A lysine stood out from the binding site on the target, a SiaC family regulatory phosphoprotein domain-containing protein from Cytophagales, sharing its helix with a run of leucine and methionine side chains. A second helical stretch, mixing charged and nonpolar residues, made up most of the remaining site. All structures and binding outcomes here came from computation, and none from measurement.

Target sequence: MLRPLHLERKPDTPAVKFDLNGTLSVAGRSLPENAESFYKPLIDWVDRYADTAEPAVTVLTIELEYFNSSSVKQILMILLKLEELHRKEGKEVQVIWSYNQDDELMEMKGREMESLIDLPFSMQAYSL

Starting design, a 66-residue minibinder: SEAERQYIRAQIGLFQEDLAVDQSDLRKSEAAGRRGDTPEGRQERASLRLLIARTKKVIAELQAML

Computed backbone of the complex, before any changes:
């Protein structure tokens, strides 16, 4: 029995809201001391969700002000599992990469992930 | 254009950095022995190998645009 996964934002770890209706989000800063430990429940959740998903459409929003290199790999692993869901008959996954319009590096990192992951990305710039 | 080429070079640099980290992580995971012989460890190595292959392909494509 899969339940929603909600984690509160902390200074060095993002807010997480993974709902069974297909609305998934990660927002904030990702500087965990141990990225594997922080992201393991997210990866396990997505693995189970991809096996059992009822919604036809899943949207993952990533809005990170900053992340370290160890977090990049964990995020890419989540996205690889969502590729598996996207390939299933009647299923679709979309990624929203939300970034500050003045943050060229974060935009470039989003384009980098888009290049490595076979999912449709929507690049969404915001202003503060 | 010159600006476009500079942007492509910056992208290549970022991918090269990621590639080096992923290759190092794969070597460490392969060296884990019995500790790495778990479903999670096997999936980690499979994911790293896939990302390494995709990253090399993207780097080659970007280099060809210069």
């Amino acid at each position: 029995m899969l339940r929603p996964l909600h984690l509160e934002r902390k200074p060095d770890t993002p807010a997480v809201k993974f709902d069974l209706n297909g609305t998934l989000s990660v927002a904030g800063r990702s500087l965990p001391e141990n990225a594997e430990s922080f992201y393991k429940p997210l990866i396990d959740w997505v693995d189970r969700y991809a096996d059992t998903a009822e919604p036809a459409v899943t949207v993952l929003t990533i809005e990170l002000e900053y992340f370290n290199s160890s977090s990049v790999k964990q995020i890419l692993m989540i996205l690889l599992k969502l590729e598996e869901l996207h390939r299933k008959e009647g299923k679709e996954v979309q990624v929203i990469w939300s970034y500050n319009q003045d943050d060229e590096l974060m935009e470039m990192k989003g384009r980098e992930m888009e290049s490595l992951i076979d999912l449709p990305f929507s690049m969404q710039a915001y202003s503060l | 254009s010159e600006a476009e080429r500079q942007y492509i070079r910056a992208q290549i640099g970022l991918f090269q950095e990621d590639l080096a980290v992923d290759q190092s992580d794969l070597r460490k995971s392969e060296a884990a022995g019995r500790r790495g012989d778990t479903p999670e460890g096997r999936q980690e190595r499979a994911s790293l190998r896939l990302l390494i292959a995709r990253t090399k392909k993207v780097i080659a494509e970007l280099q060809a645009m210069l």

The binder approached with two helices. From helix 1, L14 and F15 lay against the target's M108 to L116 stretch, and D25 formed a salt bridge with the lysine, target K73. From helix 2, S47, L48 and L51 covered target K73, L76, M77 and L80, while R54 paired with target E83. Each step made one mutation in the parent sequence, the best binder up to that point.

Step 1, A10R, was predicted to destabilize the complex severely. The alanine, on helix 1, had only grazed target M108, and the arginine variant could not be placed on the target reliably. A long, charged side chain may have been hard to accommodate beside the methionine. The alanine was retained.

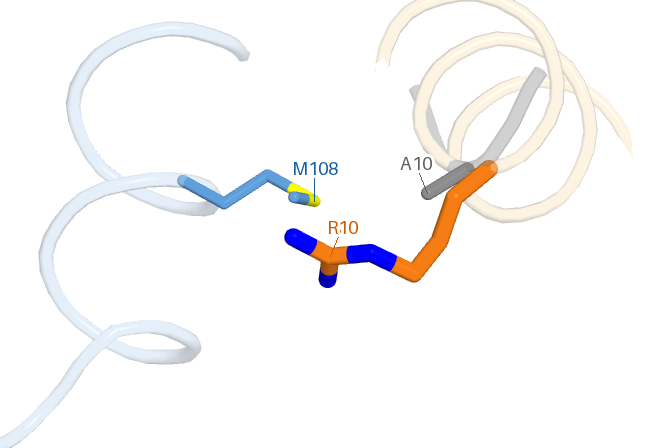
A10R overlaid on the parent's pose near target M108, with the old side chain in gray, the new one in orange and target residues in blue. Each close-up shows one of several predicted models, with close polar atoms joined by dashes; some don't hold up in repeat predictions, and the text doesn't count them.

Step 2, L48E, was expected to hurt binding badly. The leucine, on helix 2, had rested against target K73. Glutamate might in principle pair with a lysine, but no dependable binding mode emerged. Much of a lysine side chain is hydrocarbon, and a nonpolar neighbor probably suited it better here. The mutation was dropped.

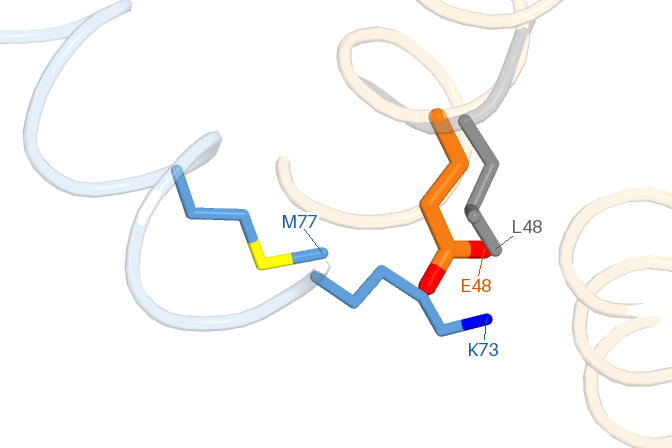
L48E superimposed on the parent's pose, with target K73 and M77.

Step 3, F15H, increased the predicted affinity. The phenylalanine on helix 1 had lain against target E112, S115 and L116. Histidine kept the contacts with E112 and L116 and formed a hydrogen bond to S115, while binder Q11 gained one to the backbone of target M108. A ring with polar nitrogens seemed a better match for this partly polar surface. F15H entered the parent sequence.

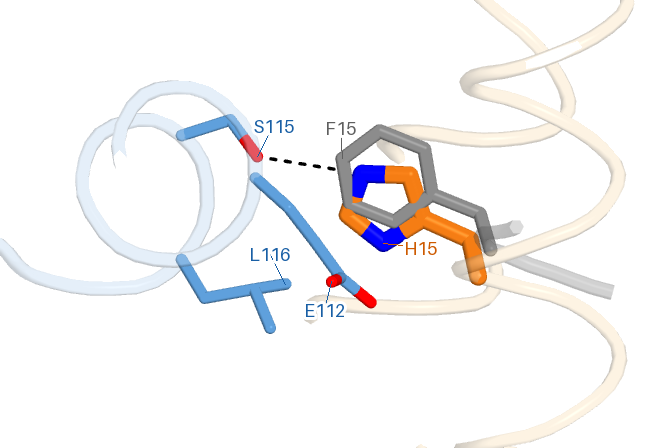
F15H among target E112, S115 and L116.

Step 4, E44Y, was computed to be favorable. The glutamate on helix 2 had sat close to another negative charge, target E36. Tyrosine removed that pairing and settled against target M77, so relief of repulsion and added nonpolar contact may both have contributed. Elsewhere, binder Y7 gained a hydrogen bond to target E107, and binder D25 lost its packing against K73 but kept the salt bridge. E44Y was carried forward.

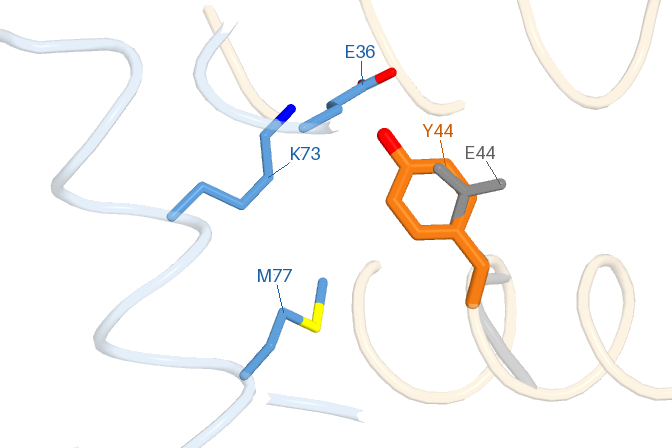
E44Y with target E36, K73 and M77.

With step 5, L51P, predicted affinity fell sharply. The leucine had met target L76 and L80 from the middle of helix 2, and the proline variant gave no trustworthy complex. Proline offers less reach and lacks the backbone NH needed for helical hydrogen bonding, so it probably compromised both the contact and the helix. The parent sequence was unchanged.

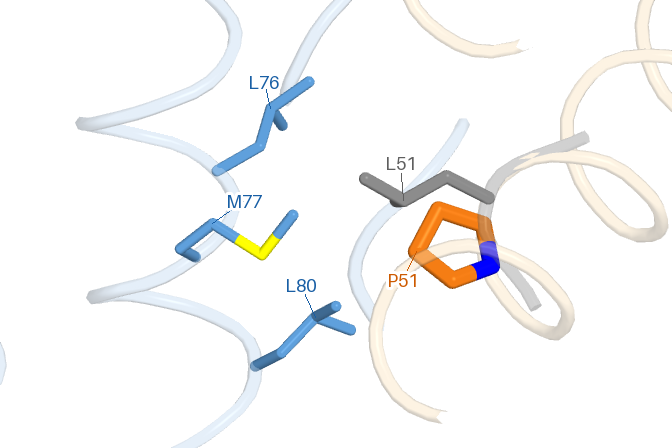
L51P overlaid on the parent's pose beside target L76, M77 and L80.

Step 6, D25E, was computed to be strongly unfavorable. The aspartate on helix 1 had formed a salt bridge with target K73, whereas glutamate made only marginal contact with that lysine. The hydrogen bond from binder Y7 to target E107 also disappeared. Since the charge was the same, the extra methylene presumably put the carboxylate out of position. Aspartate stayed.

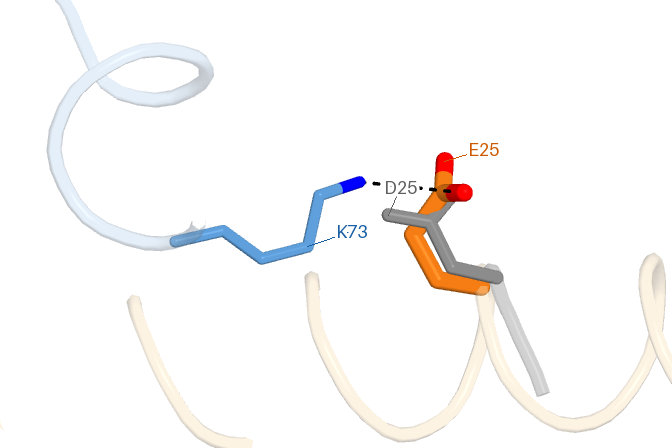
D25E next to target K73.

At step 7, V58H, the predicted affinity was lower. Valine on helix 2 had touched target S115, and histidine kept that contact while adding a hydrogen bond to it. Other contacts shifted: binder Q11 now leaned on target M108, binder L14 reached target L105, and binder Y44 hydrogen-bonded to target K73. However, the hydrogen bonds from Y7 to target E107 and from Q11 to the M108 backbone were lost. Those losses may have outweighed the gains, though the contacts did not settle the matter. V58H was set aside.

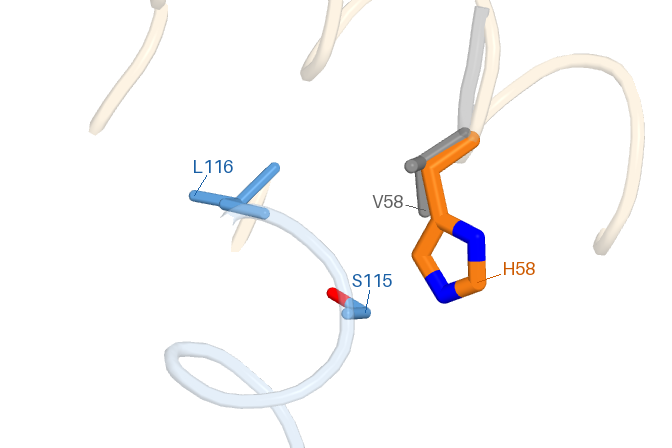
V58H beside target S115 and L116.

Step 8, R54Y, was expected to hurt binding. In the parent sequence, this helix 2 arginine formed salt bridges with target E83 and D118, touched L116 and hydrogen-bonded to its backbone, despite the nearby positive charge of target R87. The tyrosine variant bound in a different pose, with the ring against target V72, K109, E112, M113 and L116. The arginine's polar links had probably helped fix the binder's orientation, and it was kept.

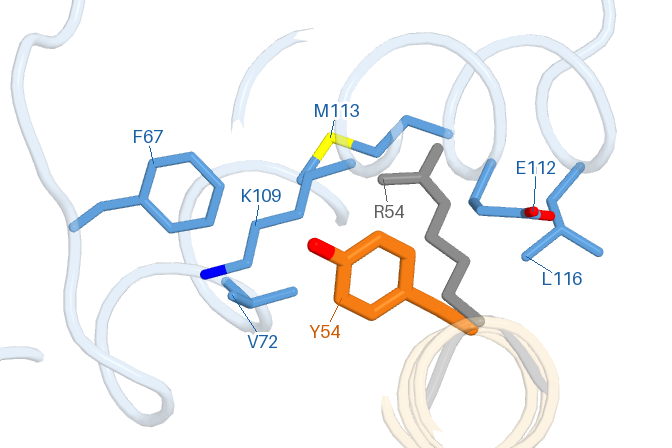
R54Y with the old binder laid onto the new pose, showing target F67, V72, K109, E112, M113 and L116.

Step 9, L48F, lowered the predicted affinity by a wide margin. Leucine by then contacted both target K73 and M77, but phenylalanine touched only K73, and binder Y7 lost its hydrogen bond to target E107. Taken with L48E, this suggested that the position needed leucine's shape as well as its nonpolar character. The mutation was not adopted.

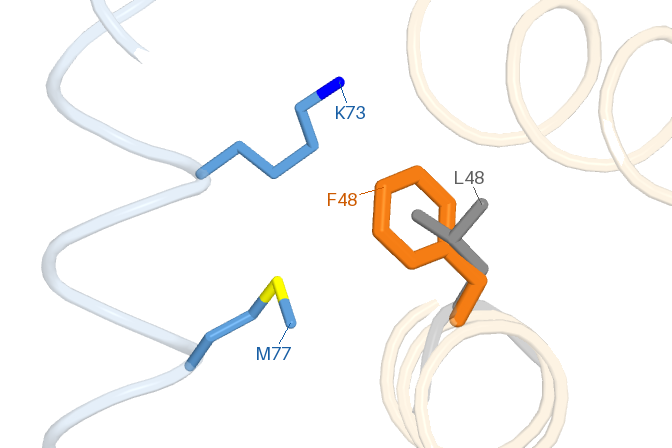
L48F with target K73 and M77.

Step 10, L51R, was predicted to destabilize the complex greatly. The leucine's contacts with target L76 and L80 gave way to a model too uncertain to interpret. Burying a charge against leucines costs hydration and offers no polar partner in return, which was a plausible cause. L51 remained.

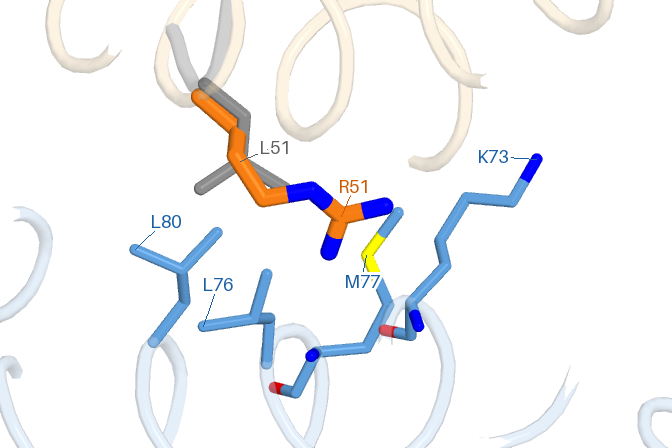
L51R superimposed on the parent's pose, with target K73, L76, M77 and L80.

Step 11, L51F, brought a large decrease in predicted affinity. Phenylalanine preserved the contacts with target L76 and L80 and extended to I117, and binder L50 newly met target L80. These added contacts did not explain the result. One possibility was that the broad, rigid ring fitted between the helices less well than leucine did. The parent sequence stood.

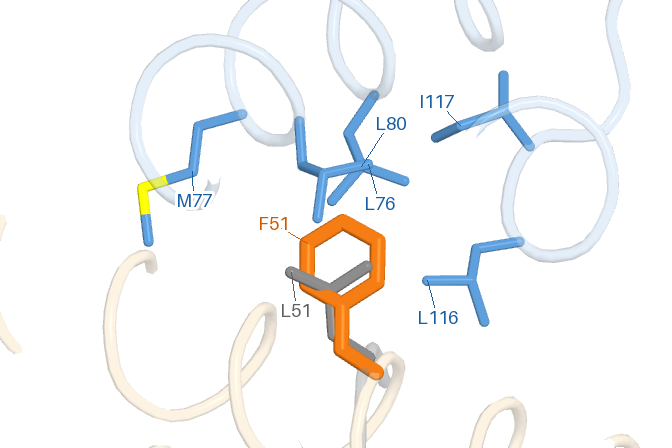
L51F among target L76, M77, L80, L116 and I117.

Step 12, S47D, was expected to help binding. Serine on helix 2 had touched target M77, and aspartate touched target L80 instead. No new salt bridge or hydrogen bond to the target appeared, and a carboxylate is not an obvious partner for leucine, so the contacts left the gain unexplained. S47D joined the parent sequence.

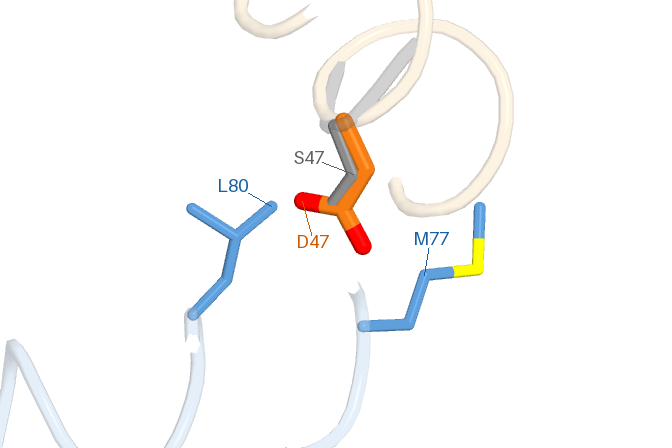
S47D alongside target M77 and L80.

Step 13, D18L, was predicted to stabilize the complex. The aspartate on helix 1 had been close to the like charge of target E112. Leucine removed that charge and reached target L76, and binder D47 picked up a contact with target M77. Much as at position 44, trading a repelled acid for a side chain able to cover nonpolar surface was the likely benefit. D18L was carried forward.

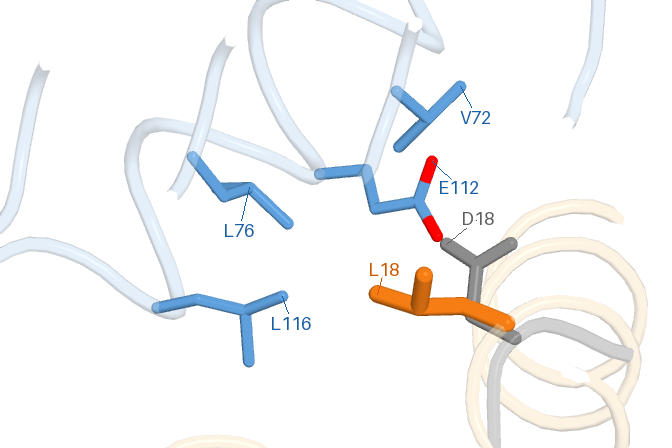
D18L with target V72, L76, E112 and L116.

Step 14, Y7F, left the predicted affinity about the same. The tyrosine on helix 1 had hydrogen-bonded to target E107 and rested on M108. Phenylalanine, lacking the hydroxyl, gave up the hydrogen bond but kept M108 and added contact with target R111. Either the bond was worth little or the new contact made up for it. Tyrosine stayed in the parent sequence.

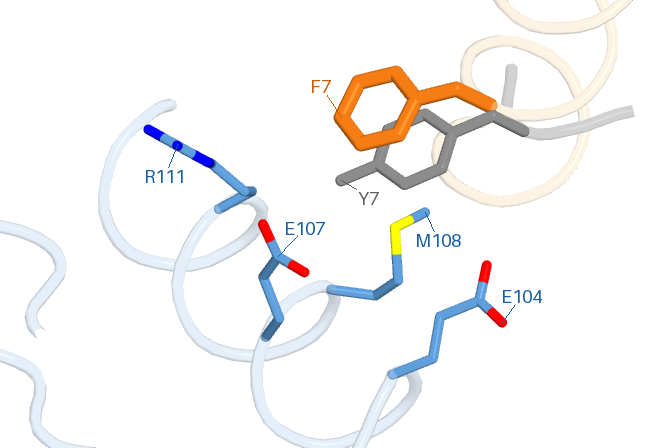
Y7F near target E104, E107, M108 and R111.

Step 15, L51Y, was computed to be highly unfavorable. Where leucine had nestled against target L76 and L80, tyrosine yielded no credible bound arrangement. It combined the bulk of phenylalanine with a hydroxyl that would probably be poorly satisfied on this nonpolar patch. It was discarded.

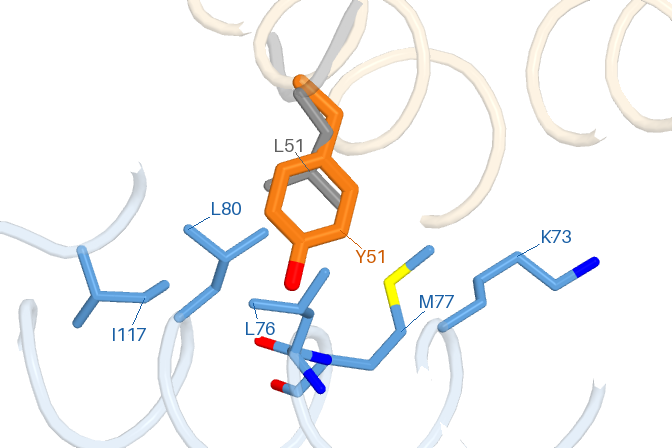
L51Y overlaid on the parent's pose, with target K73, L76, M77, L80 and I117.

For step 16, L51T, the predicted affinity was far lower. The binder's placement was again uncertain, so no replacement for the contacts with target L76 and L80 could be identified. Threonine is shorter, polar and less suited to a helix. With smaller, larger and charged substitutes all faring poorly, a close fit to leucine seemed the common explanation, and L51 was retained.

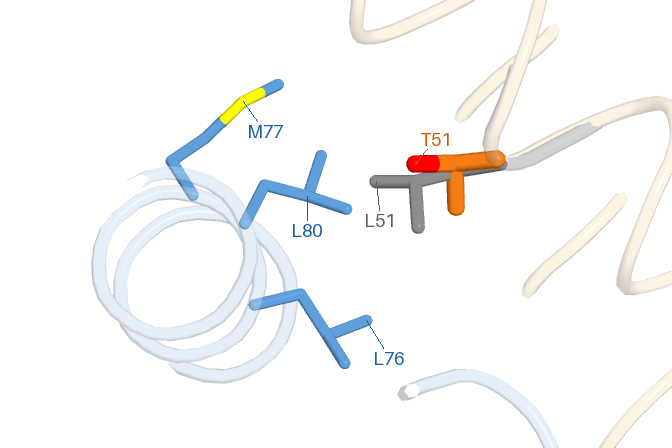
L51T superimposed on the parent's pose beside target L76, M77 and L80.

Step 17, Y7W, was computed to be roughly neutral. Tryptophan lost the tyrosine's hydrogen bond to target E107 and its contact with M108, lying against target R111 instead. Together with Y7F, this suggested that the position accepted different aromatic rings and did not depend on the E107 bond. The parent sequence kept Y7.

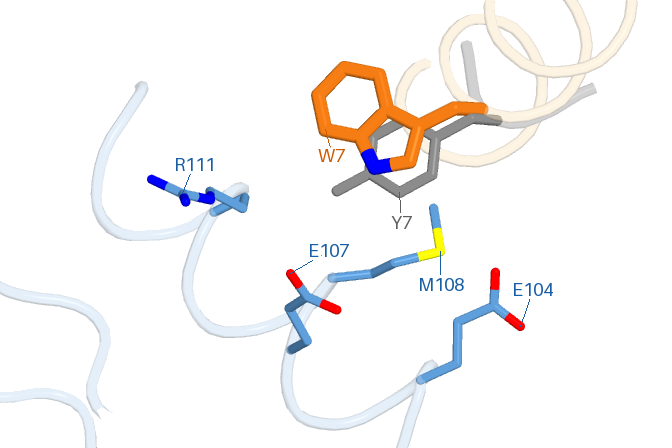
Y7W near target E104, E107, M108 and R111.

The best design overall was the one reached at step 13, carrying F15H+D18L+E44Y+S47D. Its predicted affinity was far higher than that of the starting design, and its interface was modelled with confidence.

Final sequence: SEAERQYIRAQIGLHQELLAVDQSDLRKSEAAGRRGDTPEGRQYRADLRLLIARTKKVIAELQAML

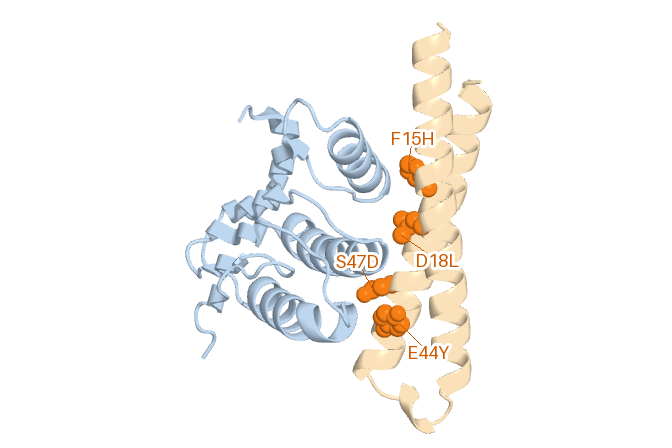
The whole final complex, with the target in pale blue, the binder in pale orange and the side chains that differ from the start as orange spheres.

For this target, the predictions favored a closely fitted nonpolar center: binder L51 against target L76 and L80, L48 against K73 and M77, and L18 against L76. Around it they favored a short acid at binder position 25 for target K73, arginine at 54 for target E83 and the L116 backbone, and histidine at 15 for target S115. Tyrosine suited position 44, where it finally touched target M77 and hydrogen-bonded to K73, and aspartate was preferred to serine at 47 for no clear reason. Binder A10, Q11 and L14 covered target M108, V58 met target S115, and position 7 tolerated each aromatic residue tried.

The predictions disfavored acids at binder positions 18 and 44, near target E112 and E36, as well as every tested replacement of L48 or L51. They also argued against a longer acid at 25, arginine at 10, tyrosine at 54 and histidine at 58. Extra contacts alone did not ensure a higher predicted affinity, and the size, shape and charge of each side chain appeared to matter more.